# Editing a minibinder against an OB-fold protein

The target was an OB-fold protein from Chitinophagaceae.

Target sequence: MKKYMGYGLALMLIVAALWAYRIFSQKVPDVVQARPDITIHAAEMTKDFEANGAASNKHYNGKIIRVTGTATQVNQSGSVILNGGSDGSEIVIGLDQRHQQDVQKITVGKQAVFQALYTGYEAGTVGDGDDLLSSLGTTIHLRLGGLIKEN

Starting binder: SIEYIIEKLIEIIEQVEELKEKMEENRVYGGDFEDDPEVIKSFEESSKRRVERFIIIKLIELIIEVIEEEQ

Predicted structure:
Amino acid sequence: MKKYMGYGLALMLIVAALWAYRIFSQKVPDVVQARPDITIHAAEMTKDFEANGAASNKHYNGKIIRVTGTATQVNQSGSVILNGGSDGSEIVIGLDQRHQQDVQKITVGKQAVFQALYTGYEAGTVGDGDDLLSSLGTTIHLRLGGLIKEN
Amino acid sequence: SIEYIIEKLIEIIEQVEELKEKMEENRVYGGDFEDDPEVIKSFEESSKRRVERFIIIKLIELIIEVIEEEQ
């Protein structure tokens, strides 16, 4: 009898700890459920950064982006990669912990709509030399994201 | 020839190091995200994936070149 009271107390403490962690993690607004600031196709967003990366960084900074594009890779660690529209260009979307299950709903090769927060980019290099490194595409980074719908 | 293949492999290794340097130079964080460990991790994972893809592509190109030489 006393032995089972100790097990009950331990279980209650574990549940309380999980509940506290759940509440703490819910302090961050859900970007996926928010009203998007910008709605754009992946290729158009990539072209903005290719045309003027500094101006685009300033334009997208702090913005919630609803982006439509074709998924090229789905990582079970919680990220999705969209085709950027030009060779080597990509949009990397890190999924919010609350939307990690979306990895099971995303089909590689299908167009889908995602919503996420802009966090930065890596400029592509356009080379006129004989070095393949100069053909590196632009990568756009979004986080706290999730799937809106898949077509 | 074996010597040609070795020279090409060394060239690929040097290109990989140059690729890593360029990706770090071309990286632009939005807002105050340069101090966010999750954002930094995301960029580093993307860089690793690009390096792996680059290596695979360069190796495939070398294999094709060798096969075409045997024709």

All structures and outcomes below were computed, and none was measured in the laboratory.

## Trial 1: L19V and R53M

The starting binder served as the first baseline. Its L19, in helix 1, lay against target L133 and L136, while R53, in helix 2, formed a salt bridge with target E90.

The pair was predicted to be harmless but offered no gain, so the baseline stayed. V19 retained only L136, and M53 had no steady partner, suggesting that the salt bridge was dispensable.

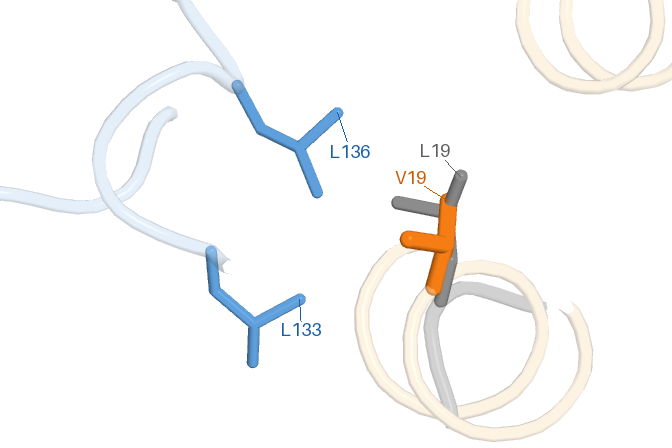
L19V beside target L133 and L136, with the old side chain gray, the new one orange and target residues blue. Only one of the repeated predictions is pictured each time, with dashes for its possible hydrogen bonds; only those that persist from model to model count as bonds in the text.

## Trial 2: F33Y and V39Y

Binder F33, in the loop, rested on target L117 and T119, and V39, in helix 2, also touched T119.

This variant ranked worse and was dropped. It could not be placed reliably on the target. Crowding near T119 was one possibility, since tyrosine is much larger than valine.

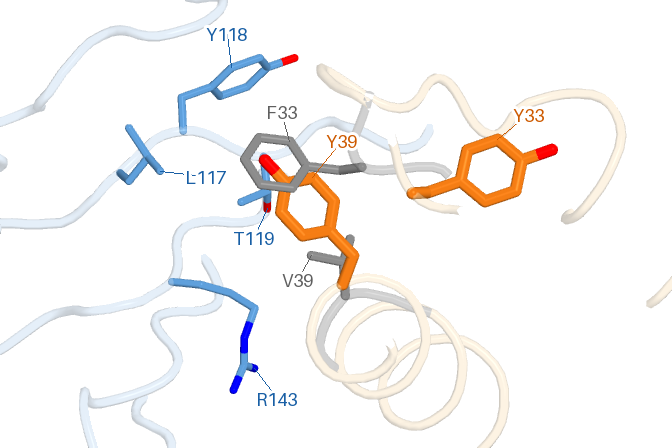
F33Y and V39Y with target L117, Y118, T119 and R143.

## Trial 3: S42Q, R50I and R53L

Along binder helix 2, S42 hydrogen-bonded to target H141, and R53 paired with target E90. R50 touched target L136 and hydrogen-bonded to T139 and the backbone of G88 and G137.

The calculation strongly disfavored these edits, and they were discarded. No dependable bound structure emerged. Because R53 had been replaceable in trial 1, suspicion fell on S42Q and especially R50I, as an isoleucine side chain cannot donate hydrogen bonds.

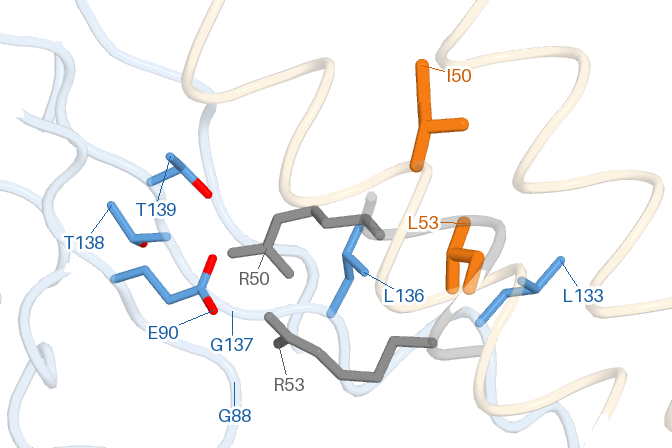
R50I and R53L overlaid on the baseline pose, near target G88, E90, L136, G137 and T139.

## Trial 4: L19V and M23Q

In binder helix 1, L19 contacted target L133 and L136, whereas M23 only grazed L136.

Predicted to bind better, this design became the baseline. V19 sat against target L132 and L133, and Q23 brushed E122 and L133. Binder R27 lost its salt bridge to target E122, but R50 gained contact with E122 and a hydrogen bond to the target backbone at A123, while R53 gained one at G88. L19V had brought no gain alongside R53M, so Q23 or the rearranged arginines may have mattered.

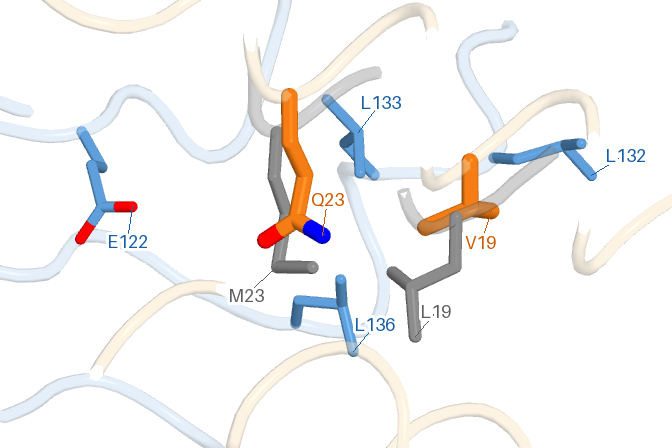
L19V and M23Q with target E122, L132, L133 and L136.

## Trial 5: K22Q and Q23L

Binder K22, also in helix 1, leaned on target L133, and Q23 lightly touched target E122 and L133.

Together the edits were predicted to impair binding, and neither was kept. Q22 still met L133, and L23 only skimmed L133 and L136. Target E122 lay against binder R27 again instead of R50, a partial reversal of trial 4 that may explain the setback.

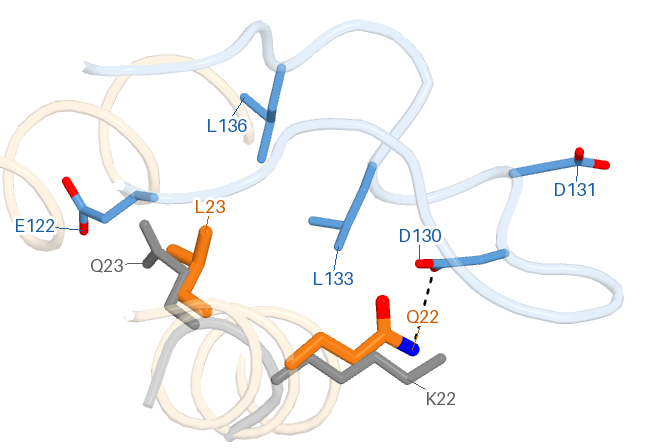
K22Q and Q23L near target E122, L133 and L136.

## Trial 6: V28H and G30A

V28, in the binder's strand, touched target N57 and Y121 and shared a backbone hydrogen bond with Y121. In the adjoining loop, G30 made a similar bond with target T119.

The calculation favored the pair, making it the new baseline. Both backbone bonds survived, and H28 stayed against Y121. The methyl group of A30 reached target Y118 and T119, plausibly filling a small gap, although its effect was not separated from that of H28.

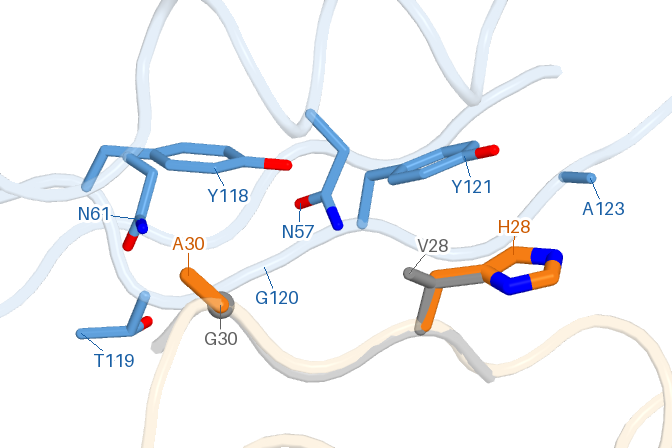
V28H and G30A with target N57, Y118, T119 and Y121.

## Trial 7: V39I and F43A

From helix 2, binder V39 contacted target T119 and R143, while F43 lay across target G120, Y121, E122 and H141.

The result ranked far worse, leaving the baseline in place. The model found no convincing bound arrangement. Removing the broad aromatic ring probably left a hollow in the interface, though the bulkier I39 could have contributed.

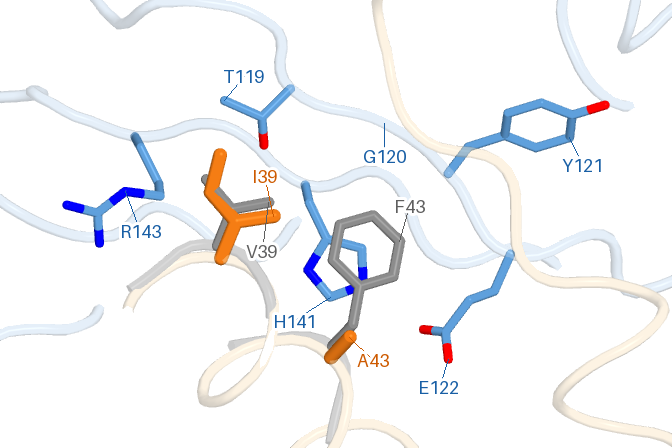
V39I and F43A with target T119 through E122, H141 and R143.

## Trial 8: Q15N and A30D

Binder Q15, in helix 1, touched target L132. A30 sat against target Y118 and T119, bonding to the T119 backbone.

This combination was predicted to be harmful and was set aside. N15 kept L132, and D30 added contact with target N61 and a hydrogen bond to the G62 backbone. However, binder G31 lost its bond to N61, and V39 left target R143. The cost of partly burying a charge may have outweighed the new contacts.

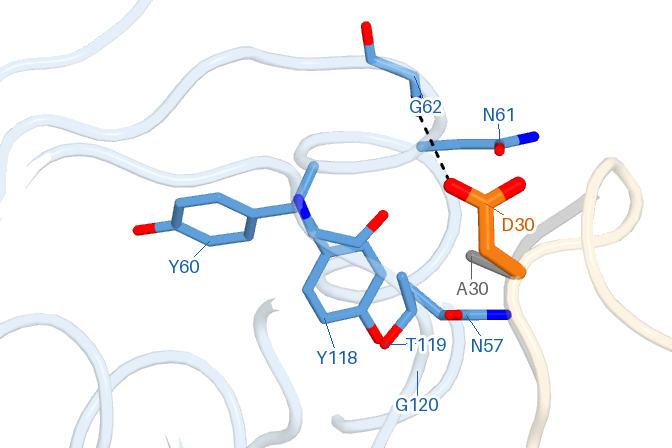
A30D among target N61, G62, Y118 and T119.

## Trial 9: H28I and I57N

Binder H28 met target Y121 through packing and a backbone hydrogen bond. Binder I57, in helix 2, scarcely reached target S135.

The ranking hardly moved, and the baseline was retained. Both new residues reproduced the old contacts. Valine, histidine and isoleucine had all supported the backbone bond at position 28, suggesting that G30A mattered more in trial 6.

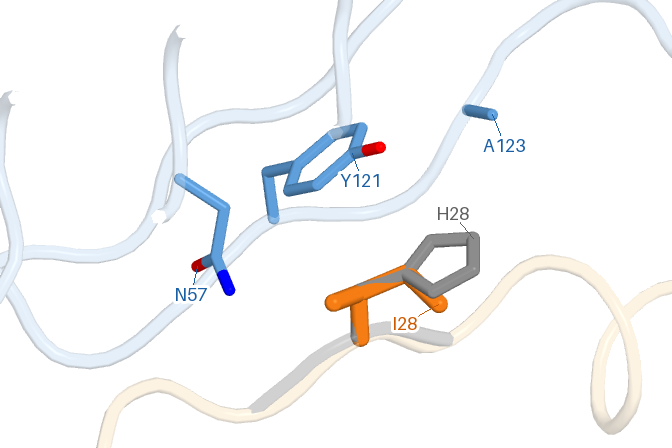
H28I with target N57, Y121 and A123.

## Trial 10: K22E and A30E

Binder K22 rested on target L133, and A30 occupied its spot against target Y118 and T119.

The variant was predicted to bind far worse and was rejected. Its placement was too uncertain to reveal contacts. Glutamate may have been too large and charged for position 30, and reversing the charge at 22 may have repelled the acidic target loop containing D128.

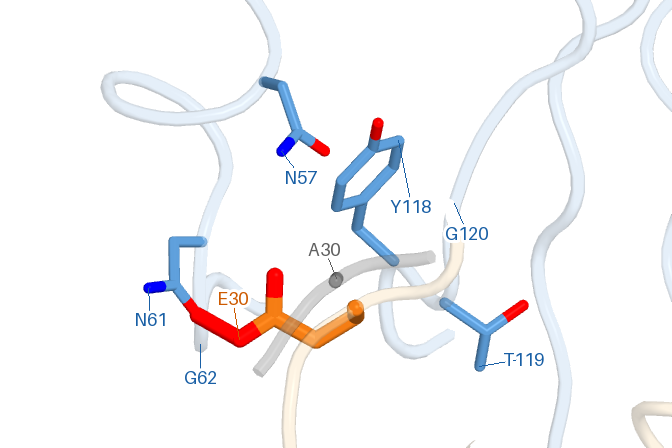
A30E near target N61, G62, Y118 and T119.

## Trial 11: R27S, G31P and S42D

In the binder's strand, R27 now only brushed target Y121 and E122. The backbone of loop residue G31 hydrogen-bonded to target N61, and S42 bonded to target H141.

These edits were predicted to be helpful, and all three entered the baseline. D42 formed a salt bridge with target R143, P31 nestled against N61, and S27 remained peripheral. Binder Y29 gained a backbone hydrogen bond to target N57, though S47 lost its bond to target E122. Charge pairing and a loop stiffened by proline were plausible reasons, but neither was isolated.

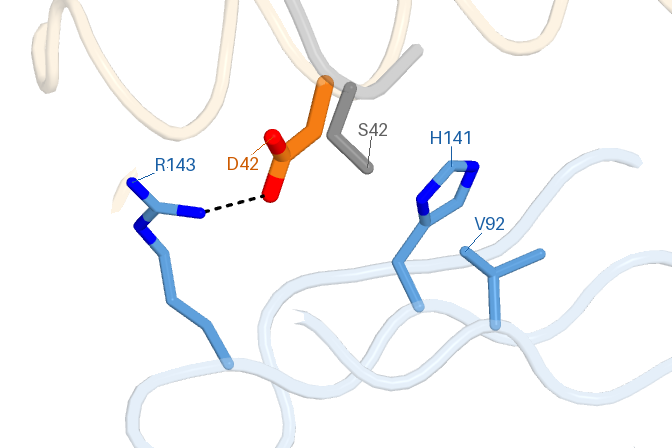
S42D with target V92, H141 and R143.

## Trial 12: Y29P and R53K

Binder strand residue Y29 bonded through its backbone to target N57. R53 paired with target E90 and hydrogen-bonded to the backbone of G88 and L136.

The calculation was indifferent, so neither edit was adopted. P29 preserved the N57 bond, which apparently needed no tyrosine ring. K53 bonded to G88 and touched L136 but lost E90, again suggesting an optional salt bridge.

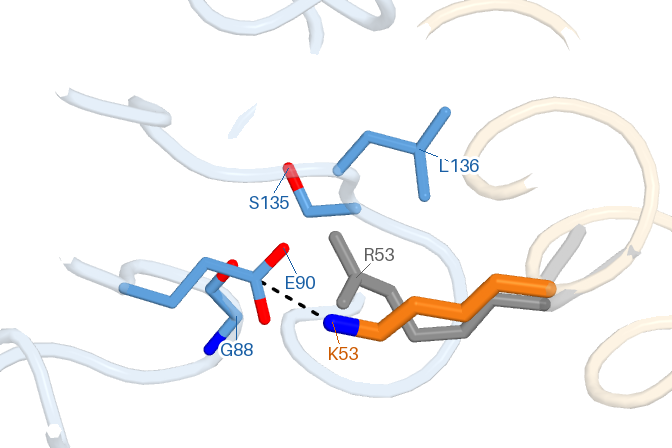
R53K with target G88, E90, S135 and L136.

## Trial 13: E7N, E24K and I64K

Binder E7 and E24, in helix 1, and I64, in helix 2, had no lasting contact with the target.

Predicted binding was essentially unchanged, and the baseline stood. The replacements also stayed clear of the target, which probably explained their lack of effect.

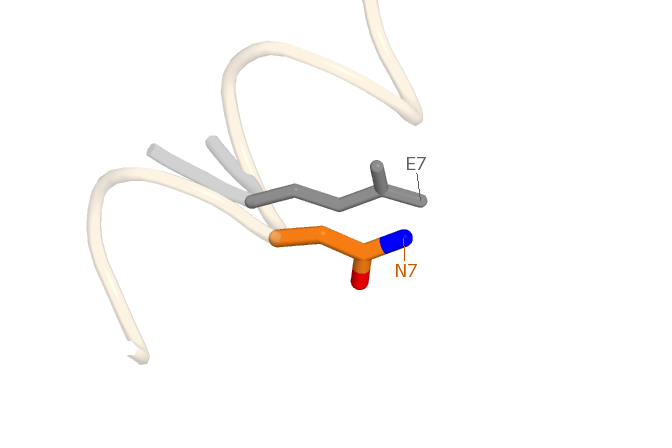
E7N, with no target residue near enough to draw.

## Trial 14: F33Y and R53K

Binder F33 lay on target L117 and T119, while R53 engaged target G88, E90 and L136.

The pair ranked about level with the baseline and was not carried forward. Y33 kept both partners, K53 behaved as in trial 12, and binder S46 gained a hydrogen bond to target H141. Tolerance of tyrosine here made V39Y the likelier problem in trial 2, although the baseline had since changed.

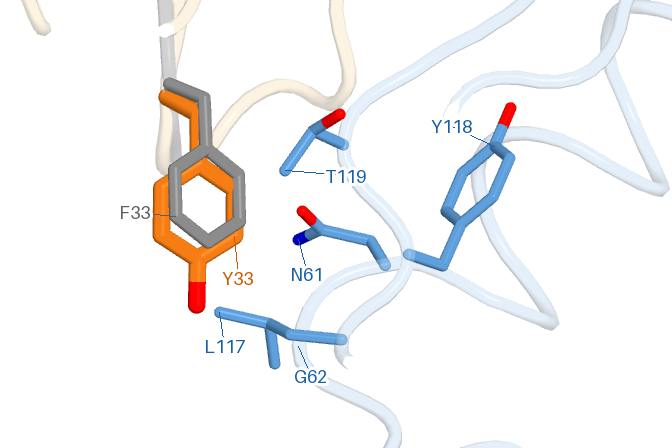
F33Y with target N61, G62, L117, Y118 and T119.

## Trial 15: Y29P and E61K

The backbone of binder Y29 bonded to target N57, whereas binder E61, in helix 2, had no regular target partner.

Predicted to be neither helpful nor harmful, the edits were left out. P29 again held the bond, and K61 remained free of the target. As in trial 12, binder F33 picked up target G62 without evident benefit.

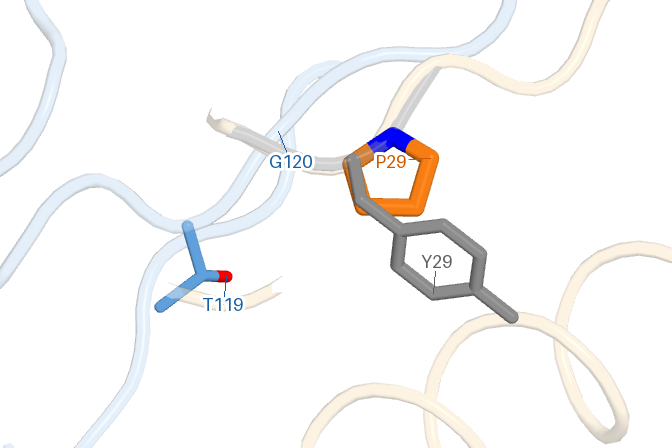
Y29P near target T119 and G120.

## Trial 16: F43L and R49A

Binder F43 covered target G120, Y121, E122 and H141. Farther along helix 2, R49 rested against target I81.

This design ranked worse and was not kept. L43 reached E122 and H141 but missed G120 and Y121, A49 lost I81, and binder R53 lost its bond to target G88. Leucine seemed only a partial substitute for the ring, though R49A may have shared responsibility.

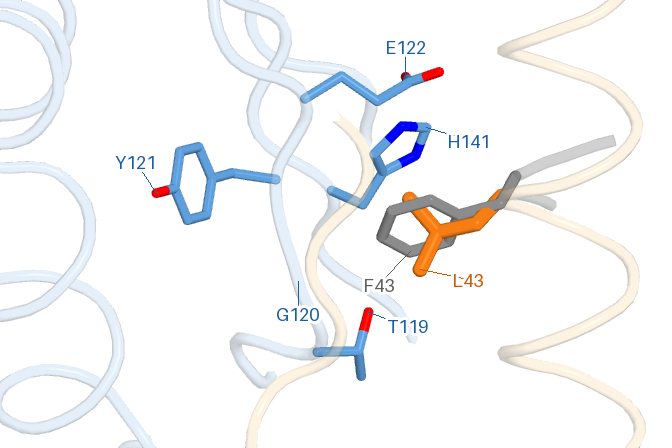
F43L with target T119 through E122 and H141.

## The best design

The baseline from trial 11 was best overall. Carrying V19, Q23, S27, H28, A30, P31 and D42, it ranked far better than the start and had a confidently predicted interface.

Final binder: SIEYIIEKLIEIIEQVEEVKEKQEENSHYAPDFEDDPEVIKDFEESSKRRVERFIIIKLIELIIEVIEEEQ

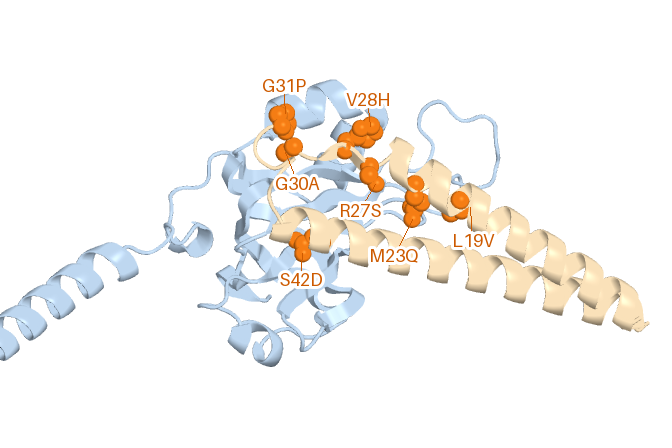
The final complex, with the target pale blue, the binder pale orange and side chains changed from the start as orange spheres.

## What this target wanted from a binder

The predictions favored backbone pairing of binder positions 26, 28 and 30 with target A123, Y121 and T119. Positions 28 and 29 accepted different side chains, while 30 did best as a small alanine, followed in the best design by proline. Position 33 accepted phenylalanine or tyrosine against target L117 and T119.

In helix 2, the favored arrangement had a compact V39, an acidic D42 facing target R143, an aromatic F43 over target G120 to E122 and H141, and R50 bonding to target E122, A123, G137 and T139. Position 53 was more forgiving. In helix 1, V19 and Q23 met target L132 and L133, and positively charged K22 paired with target D128.

The calculation disfavored designs with acids at 30, larger residues at 39, smaller ones at 43, or replacements for K22, R49 or R50. Each of these edits came with others, so their individual costs remained inferences.